Side-chain swaps in a minibinder against a Streptomyces Ryr domain protein

The target was a ryanodine receptor Ryr domain-containing protein from Streptomyces, possibly a single domain of it: MRRAGRQPWTPPPTGTADVKVPDSLHALIEILAEEAHDNWARQRLSEGWRYGRRLSRRGKTHPLLVPYRELTHEQQEADRVVAMGSVKVILRHGYTLQEPAGR

The starting binder had 74 residues: NKKLKKKQRYELGDDTYVEFFMELEKDDDTGEITSTIRGEFSGPLDDDIKEDIDMAYEEFMKLFNYYYQQLASQ

Predicted complex (target, then binder):
């Protein structure tokens, strides 16, 4: 008996390769990346997960349940890639993003 | 061509782990990226560990996406 599989699907290209993100928005990228990590962590913690070196569904331990600053560079970069992509989509659609006014 | 090889180990228990490997290559002429992913498992295998391996694979795919984008952006 053959198991039914879903039809292959690939999202269309986003079309943002040529979108330039001003240097002034890189601080925003970092804020977004950390918030994404923290949101993921809050959801896990609310479900009973805790930090543990072992990755275990039964034990509900996850080695990445640490502060964002304690993630490796590569782990942080994974979050920054997603944040950067979102910012590029925002800019491509004609929205603007401004740094808060300084005092 | 540009090539990238990475690996990541995930500890699942006492003397139990899975290690995933990726190999990506970008064709300098066409820009096409090809990739392979491979895993090595060591330790006793049961239904709980199988679920942990799936979860480790999901984490590994986050790293794969980062490296894929890094290579694509050259």
């Amino acid at each position: 008996m053959r198991r039914a599989g879903r039809q292959p699907w690939t999202p269309p290209p986003t079309g943002t390769a040529d979108v330039k993100v001003p240097d002034s928005l890189h601080a925003l990228i970092e804020i977004l990346a950390e918030e994404a990590h923290d949101n993921w962590a809050r959801q896990r913690l609310s479900e009973g997960w805790r930090y543990g070196r072992r990755l275990s569904r039964r034990g509900k331990t996850h080695p990445l349940l640490v502060p964002y600053r304690e993630l490796t560079h590569e782990q942080q970069e994974a979050d920054r890639v997603v944040a950067m992509g979102s910012v590029k989509v925002i800019l491509r659609h004609g929205y603007t993003l401004q740094e808060p006014a300084g005092r | 061509n540009k090539k990238l090889k990475k690996k990541q180990r995930y500890e699942l228990g006492d003397d139990t782990y899975v290690e995933f490997f990726m190999e990506l290559e970008k064709d300098d002429d066409t820009g096409e990226i090809t990739s392979t992913i491979r895993g090595e498992f060591s330790g006793p295998l049961d239904d709980d560990i199988k679920e942990d391996i799936d979860m480790a694979y999901e984490e590994f795919m986050k790293l794969f996406n980062y490296y894929y984008q890094q290579l694509a952006s050259q």

The site included an arginine-rich target loop, carrying Trp49, Leu55, Ser56, Arg57, Arg58 and His62, and a target helix carrying Glu74, Glu77, Ala78 and Val81. The binder's helix lay across both, and its first strand met the loop. Every structure and binding outcome here came from a model's predictions, and none was measured. Each variant was made from the current lead, the best design up to that point.

The first variant changed Glu51 to Asp in the binder's helix, where the glutamate had rested against target Arg57 in a salt bridge. It ranked worse than the starting design. Aspartate only grazed the arginine, probably because it holds the same charge on a shorter side chain.

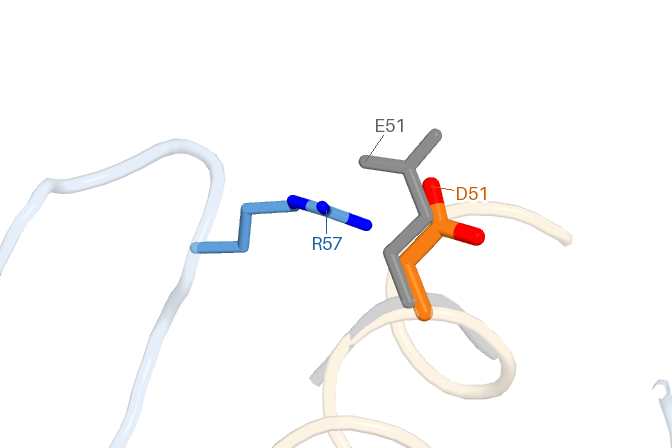
Glu51 to Asp beside target Arg57, with the old side chain gray, the new one orange and the target blue. The close-ups each come from a single predicted structure, whose polar contacts are dashed; the text follows the consensus of the predictions, so the two can differ.

Three binder swaps came together: Asp14 to Tyr, Thr16 to Ile and Met55 to Glu. Asp14 had brushed target Arg54, Thr16 had no lasting partner, and Met55 had nestled among target Trp49, Leu55, Ser56 and Arg57. Computed binding went down sharply, and the binder could not be placed reliably. Lost methionine packing was a plausible cause, though not an isolated one.

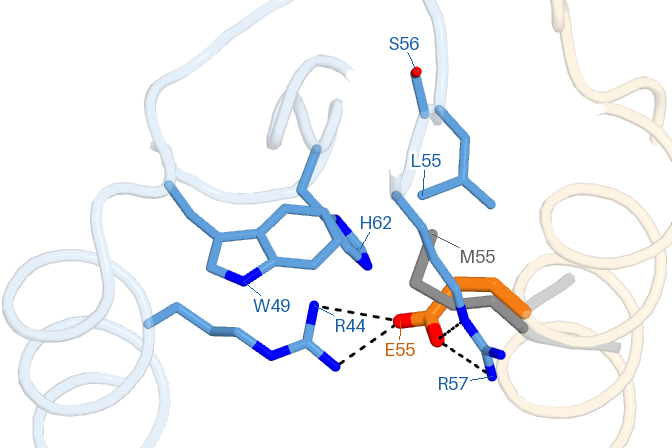
Met55 to Glu among target Trp49, Leu55, Ser56 and Arg57.

Gln69 to Ser shortened a binder residue that had leaned on target Val81. This variant ranked worse. Serine scarcely reached the valine, suggesting that the longer side chain had supplied useful packing.

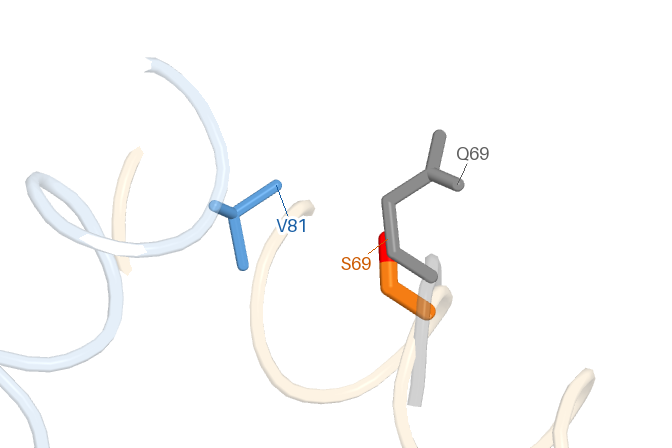
Gln69 to Ser beside target Val81.

In the binder's first strand, Tyr10 to Ile replaced a ring in faint contact with target Leu55. Computed binding went down. Isoleucine sat more closely against the leucine, but binder Tyr66 lost its contact with target Ala78, which may have outweighed the local gain.

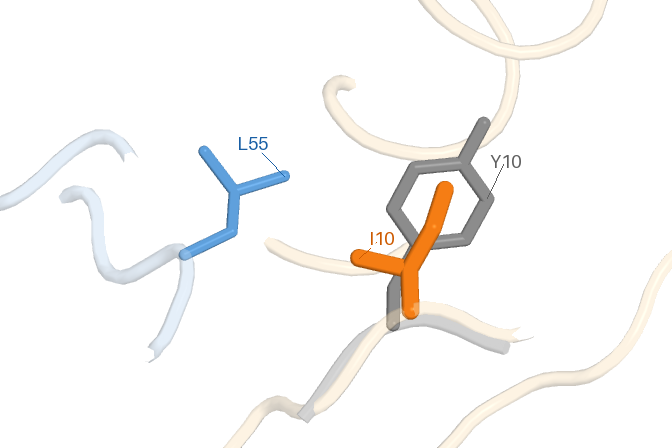
Tyr10 to Ile beside target Leu55.

Met55 to Lys put a positive charge where the binder had met target Trp49 and Leu55 through Arg57. The design ranked far worse and had no dependable placement. Lysine probably suited neither the nonpolar surfaces nor the neighboring arginine.

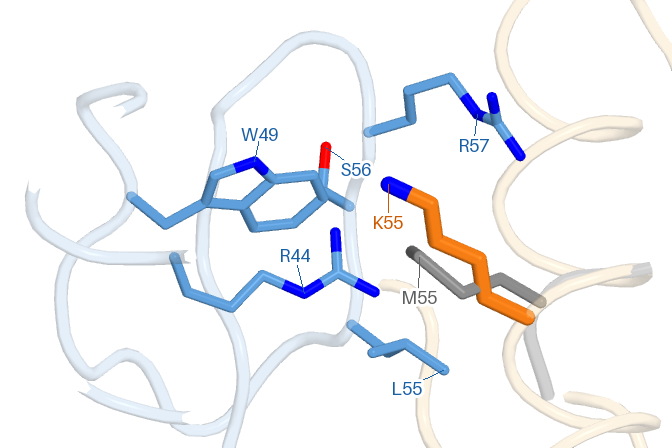
Met55 to Lys, overlaid on the earlier pose, near target Trp49, Leu55 and Arg57.

Met55 to Arg, at the same spot, was paired with Glu11 to Met, at a binder residue whose backbone had hydrogen-bonded to that of target Leu55. Computed binding fell steeply, leaving the pose uncertain. As with lysine, positive charge beside target arginines was a likely problem, although the strand swap could have contributed.

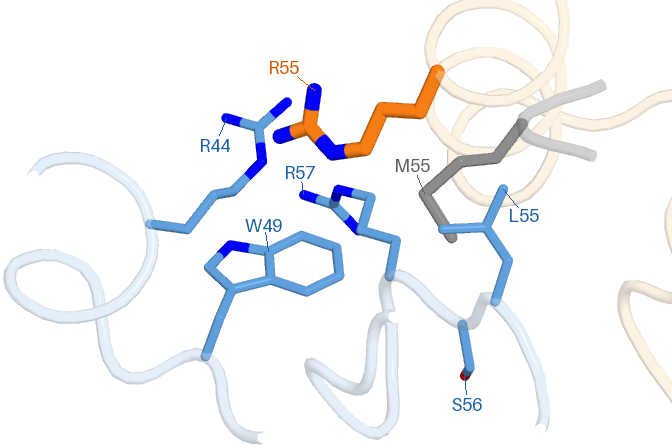
Met55 to Arg near target Arg44, Trp49, Leu55 and Arg57.

Another variant combined Glu23 to Thr, Glu59 to Met and Leu63 to Phe. Binder Glu23 had made no steady contact, Glu59 had hydrogen-bonded to target His62, and Leu63 had lain against target Glu74. It ranked far worse, with no trustworthy pose. Removing the carboxylate that held the histidine may have mattered, but the swaps were not separated.

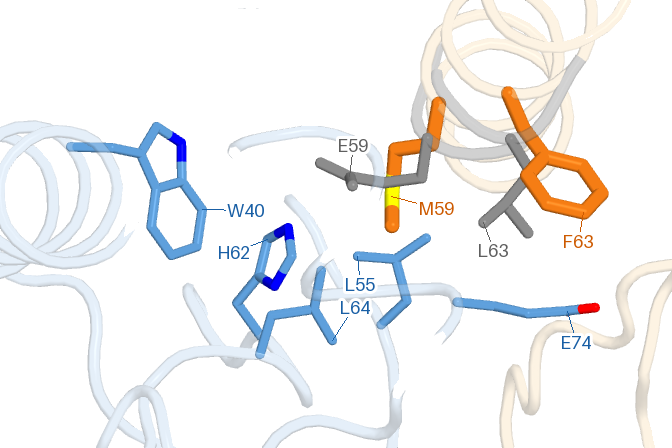
Glu59 to Met and Leu63 to Phe near target Leu55, His62 and Glu74.

Glu51 to Asp returned alongside Tyr66 to Lys. The binder's glutamate had paired with target Arg57, and its tyrosine had covered target Glu77 and Ala78. Computed binding went up, and this became the current lead, with both swaps carried forward.

In a shifted pose, Lys66 lay along target Ala78 and Val82 and formed a salt bridge with target Asp79, while Asp51 bridged to target Arg57. Binder Glu59 gained a salt bridge with target Arg44 and binder Tyr10 settled against target Leu55. However, binder Lys62 also approached the like-charged Arg44, and binder Leu63 and Tyr67 left target Glu74. Since Asp51 alone had ranked worse, the lysine probably drove the gain.

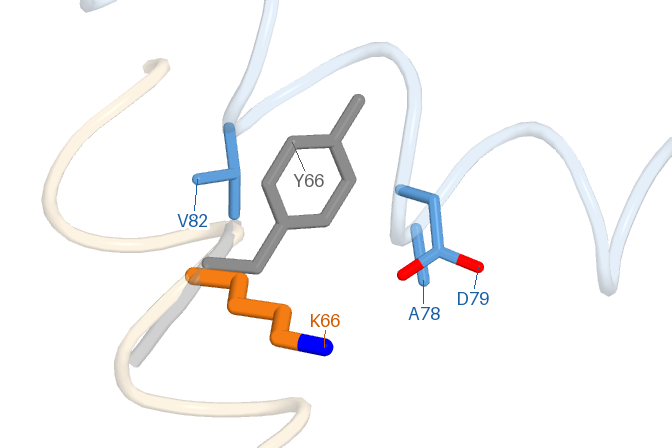
Tyr66 to Lys near target Ala78, Asp79 and Val82, with the old binder overlaid on the new pose.

Asp48 to Ser, Tyr67 to Arg and Gln70 to Val followed. Binder Asp48 had formed a salt bridge with target Arg58, and the other two had rested on target Val81. The variant ranked far worse than the current lead, and its position was unresolved. Weakening both ends of the helix's contact at once could explain this.

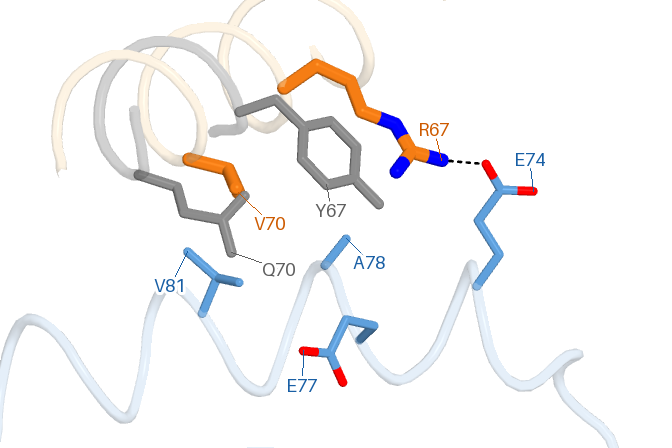
Tyr67 to Arg and Gln70 to Val near target Glu74, Glu77, Ala78 and Val81.

Met55 to Glu was then tried alone, at the binder's contact with target Trp49 and Leu55 through Arg57. Computed binding went down. Glutamate kept most of that packing and added salt bridges to target Arg44 and Arg57, but these apparently did not repay the cost of partly burying a charge.

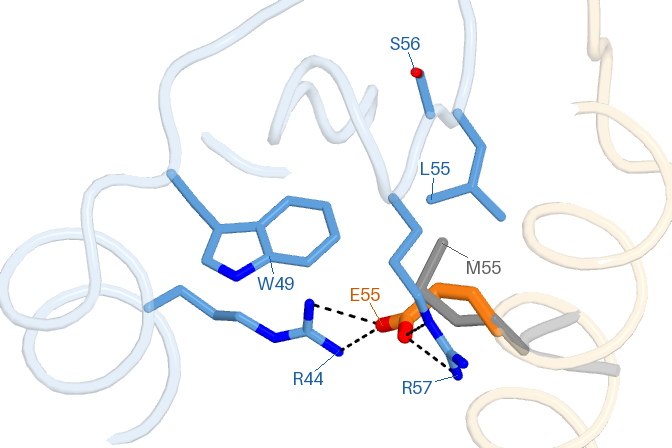
Met55 to Glu among target Arg44, Trp49, Leu55 and Arg57.

Glu11 to Leu came with Lys66 to Trp. Binder Glu11 had bonded through its backbone to target Leu55, and Lys66 had engaged target Ala78, Asp79 and Val82. The pair ranked far worse and gave no reliable pose. Tryptophan's bulk and inability to form a salt bridge were plausible causes, though neither swap was tested alone.

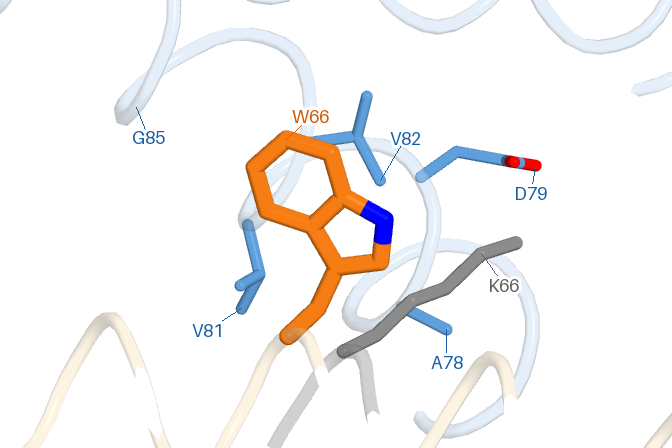
Lys66 to Trp near target Ala78, Asp79 and Val82.

Asp52 to Gln altered a binder residue that had touched target Ser56 and hydrogen-bonded to the backbone of target Arg57. Computed binding dropped a long way, and the placement became doubtful. A neutral amide was probably a poor substitute for a carboxylate against this positive loop.

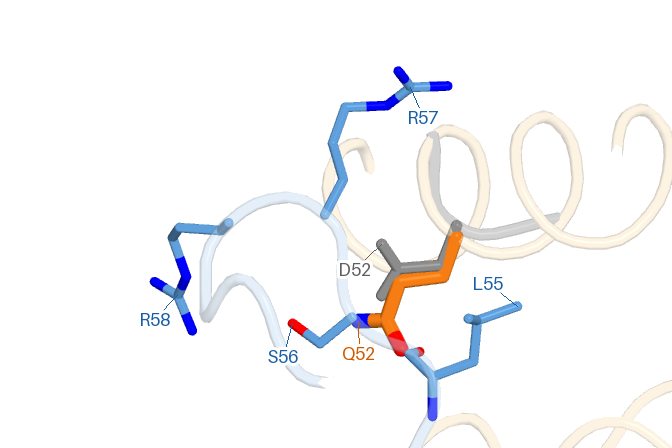
Asp52 to Gln, overlaid on the earlier pose, near target Ser56, Arg57 and Arg58.

In the binder's third strand, Phe41 to Leu changed a residue with no persistent target contact. The result ranked worse. Leucine made none either, but binder Leu12 left target Leu55 and binder Met55 left target Ser56, while binder Glu11 gained a salt bridge with target Arg53. Direct contacts did not explain the outcome; the binder's own packing may have changed.

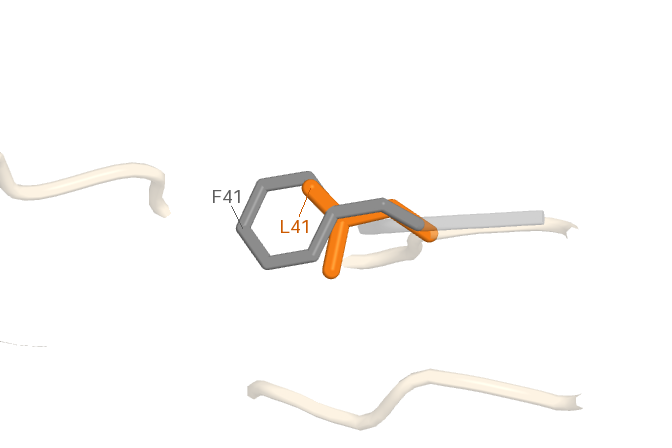
Phe41 to Leu, with no target residue near enough to draw.

Ala56 to Phe and Glu59 to Tyr added two rings to the binder's helix. The alanine had skimmed target Leu55, and the glutamate had held target Arg44 and His62. Computed binding went far down, with no convincing pose. Crowding, loss of the salt bridge, or both could have been responsible.

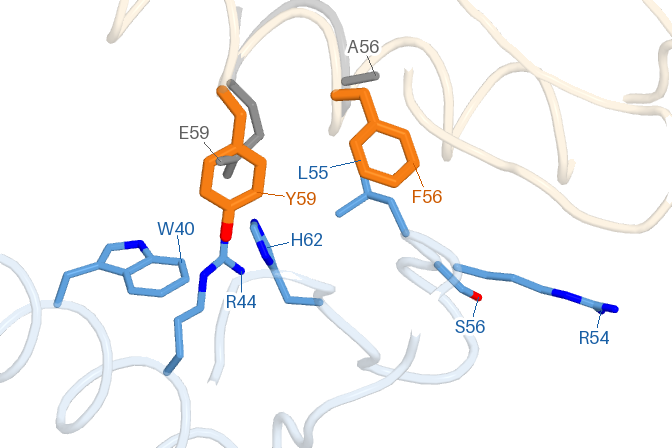
Ala56 to Phe and Glu59 to Tyr, overlaid on the earlier pose, near target Arg44, Leu55 and His62.

Met55 to Trp enlarged the binder side chain lying against target Trp49 and Leu55 through Arg57. It ranked far worse, and the model could not settle on a placement. The double ring was perhaps too large for the space.

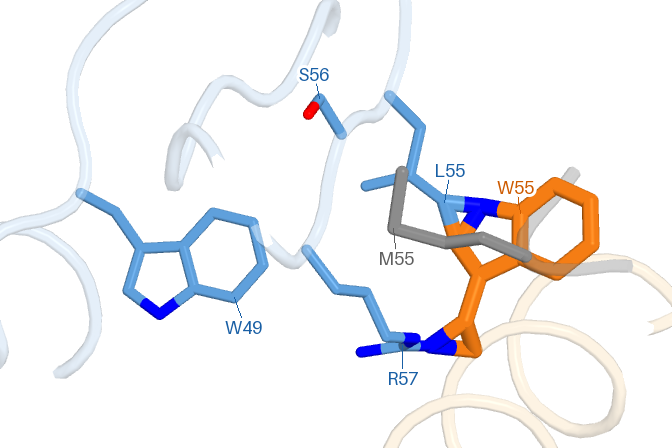
Met55 to Trp among target Trp49, Leu55, Ser56 and Arg57.

Asp14 to Leu changed a binder loop residue that formed a salt bridge with target Arg54 in the current lead. Computed binding went down steeply, and the pose was no longer credible. Leucine cannot pair with arginine's charge, so the result suggested that this bridge helped anchor the binder.

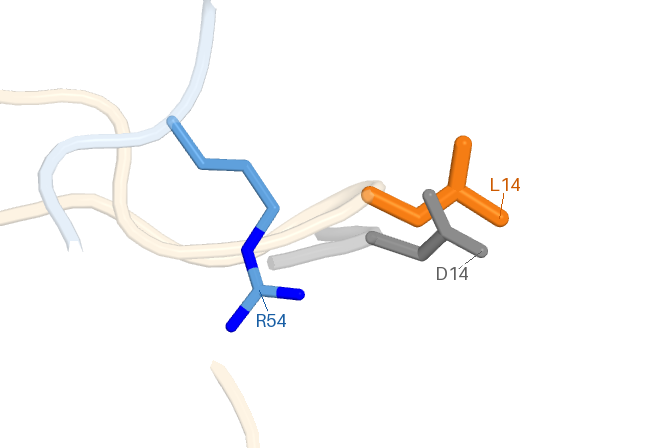
Asp14 to Leu beside target Arg54.

Asp14 to Tyr, Asp52 to Lys and Met55 to Glu were combined. These binder residues had met, respectively, target Arg54, target Ser56 and Arg57, and the patch around target Trp49. The combination ranked far worse and lacked a reliable pose. Each position had already proved sensitive alone, so all three may have contributed.

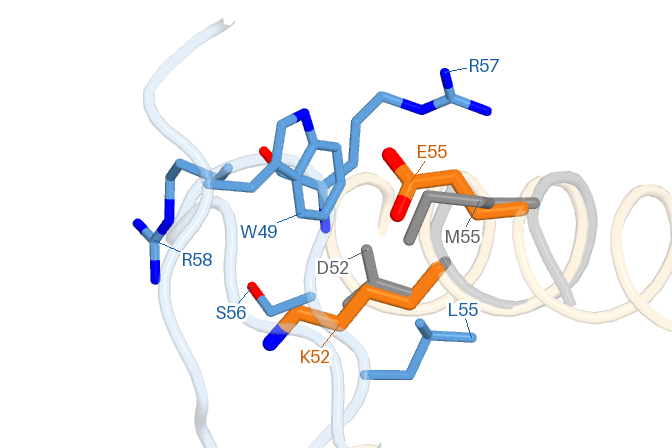
Met55 to Glu and Asp52 to Lys, overlaid on the earlier pose, near target Trp49, Ser56 and Arg57.

Met55 to Phe put a single ring at the binder's contact with target Trp49, Leu55, Ser56 and Arg57. It ranked better and became the current lead. Phenylalanine kept the same partners, although binder Leu12 and Asp52 lost their packing against target Leu55 and Ser56, respectively. The uncharged ring probably filled the space better than methionine, without tryptophan's bulk.

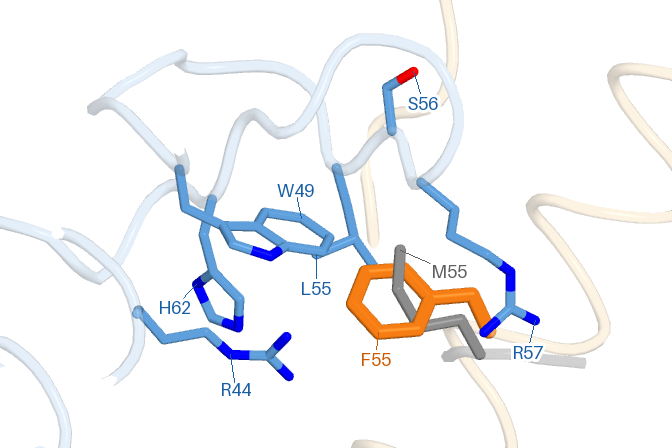
Met55 to Phe among target Trp49, Leu55, Ser56 and Arg57.

Asp52 to Glu, Leu63 to Ile and Ser73 to Leu came together. Binder Asp52 had bonded to the backbone of target Arg57, Leu63 had grazed target Ala78, and Ser73 had shared a backbone hydrogen bond with target Ala17. Computed binding went up, and all three were kept.

Glu52 hydrogen-bonded to target Ser56 and to the backbones of target Arg57 and Arg58. Ile63 remained marginal, while Leu73 rested on target Thr14 and made a backbone hydrogen bond with target Thr16. Binder Tyr67 gained packing against target Glu77 and Ala78, but binder Asp51 lost its salt bridge and Phe55 its contact with target Ser56. The longer acid and the added nonpolar contact were both plausible contributors, and neither was isolated.

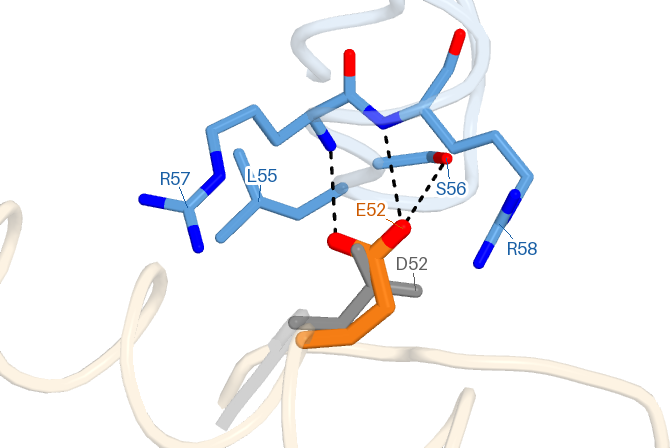
Asp52 to Glu near target Leu55, Ser56, Arg57 and Arg58.

That design was the best overall, ranking far better than the start, with a confidently predicted interface. It carried Glu51 to Asp, Asp52 to Glu, Met55 to Phe, Leu63 to Ile, Tyr66 to Lys and Ser73 to Leu: NKKLKKKQRYELGDDTYVEFFMELEKDDDTGEITSTIRGEFSGPLDDDIKDEIDFAYEEFMKIFNKYYQQLALQ

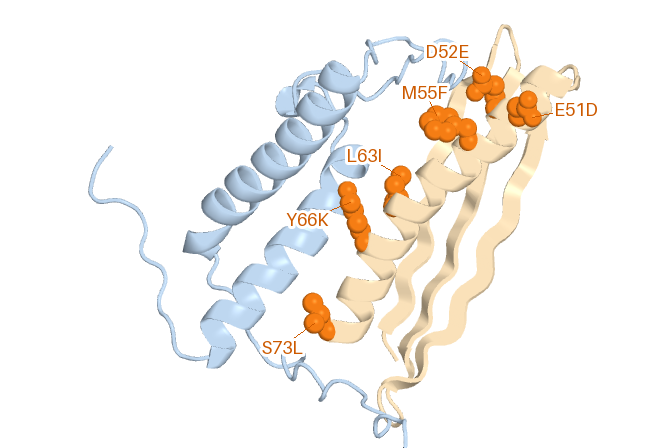
The final complex, with the target pale blue, the binder pale orange and the changed side chains as orange spheres.

Against the target's arginine-rich loop, the predictions favored a nonpolar anchor surrounded by acids. Binder position 55 did best with phenylalanine, followed by methionine. Around it, binder Asp14 paired with target Arg54, an acid at 52 held the loop's backbone, and Asp48 and Glu59 paired with target Arg58 and Arg44, though those two were only changed alongside other swaps. Against the target helix, the predictions favored lysine at binder position 66, reaching target Asp79, with binder Tyr67 and Gln70 covering target Val81.

They argued against a charge or tryptophan at binder position 55, against removing the acids at 14 and 52, and against trimming Tyr10, Gln69 or even Phe41, which had no steady contact with the target.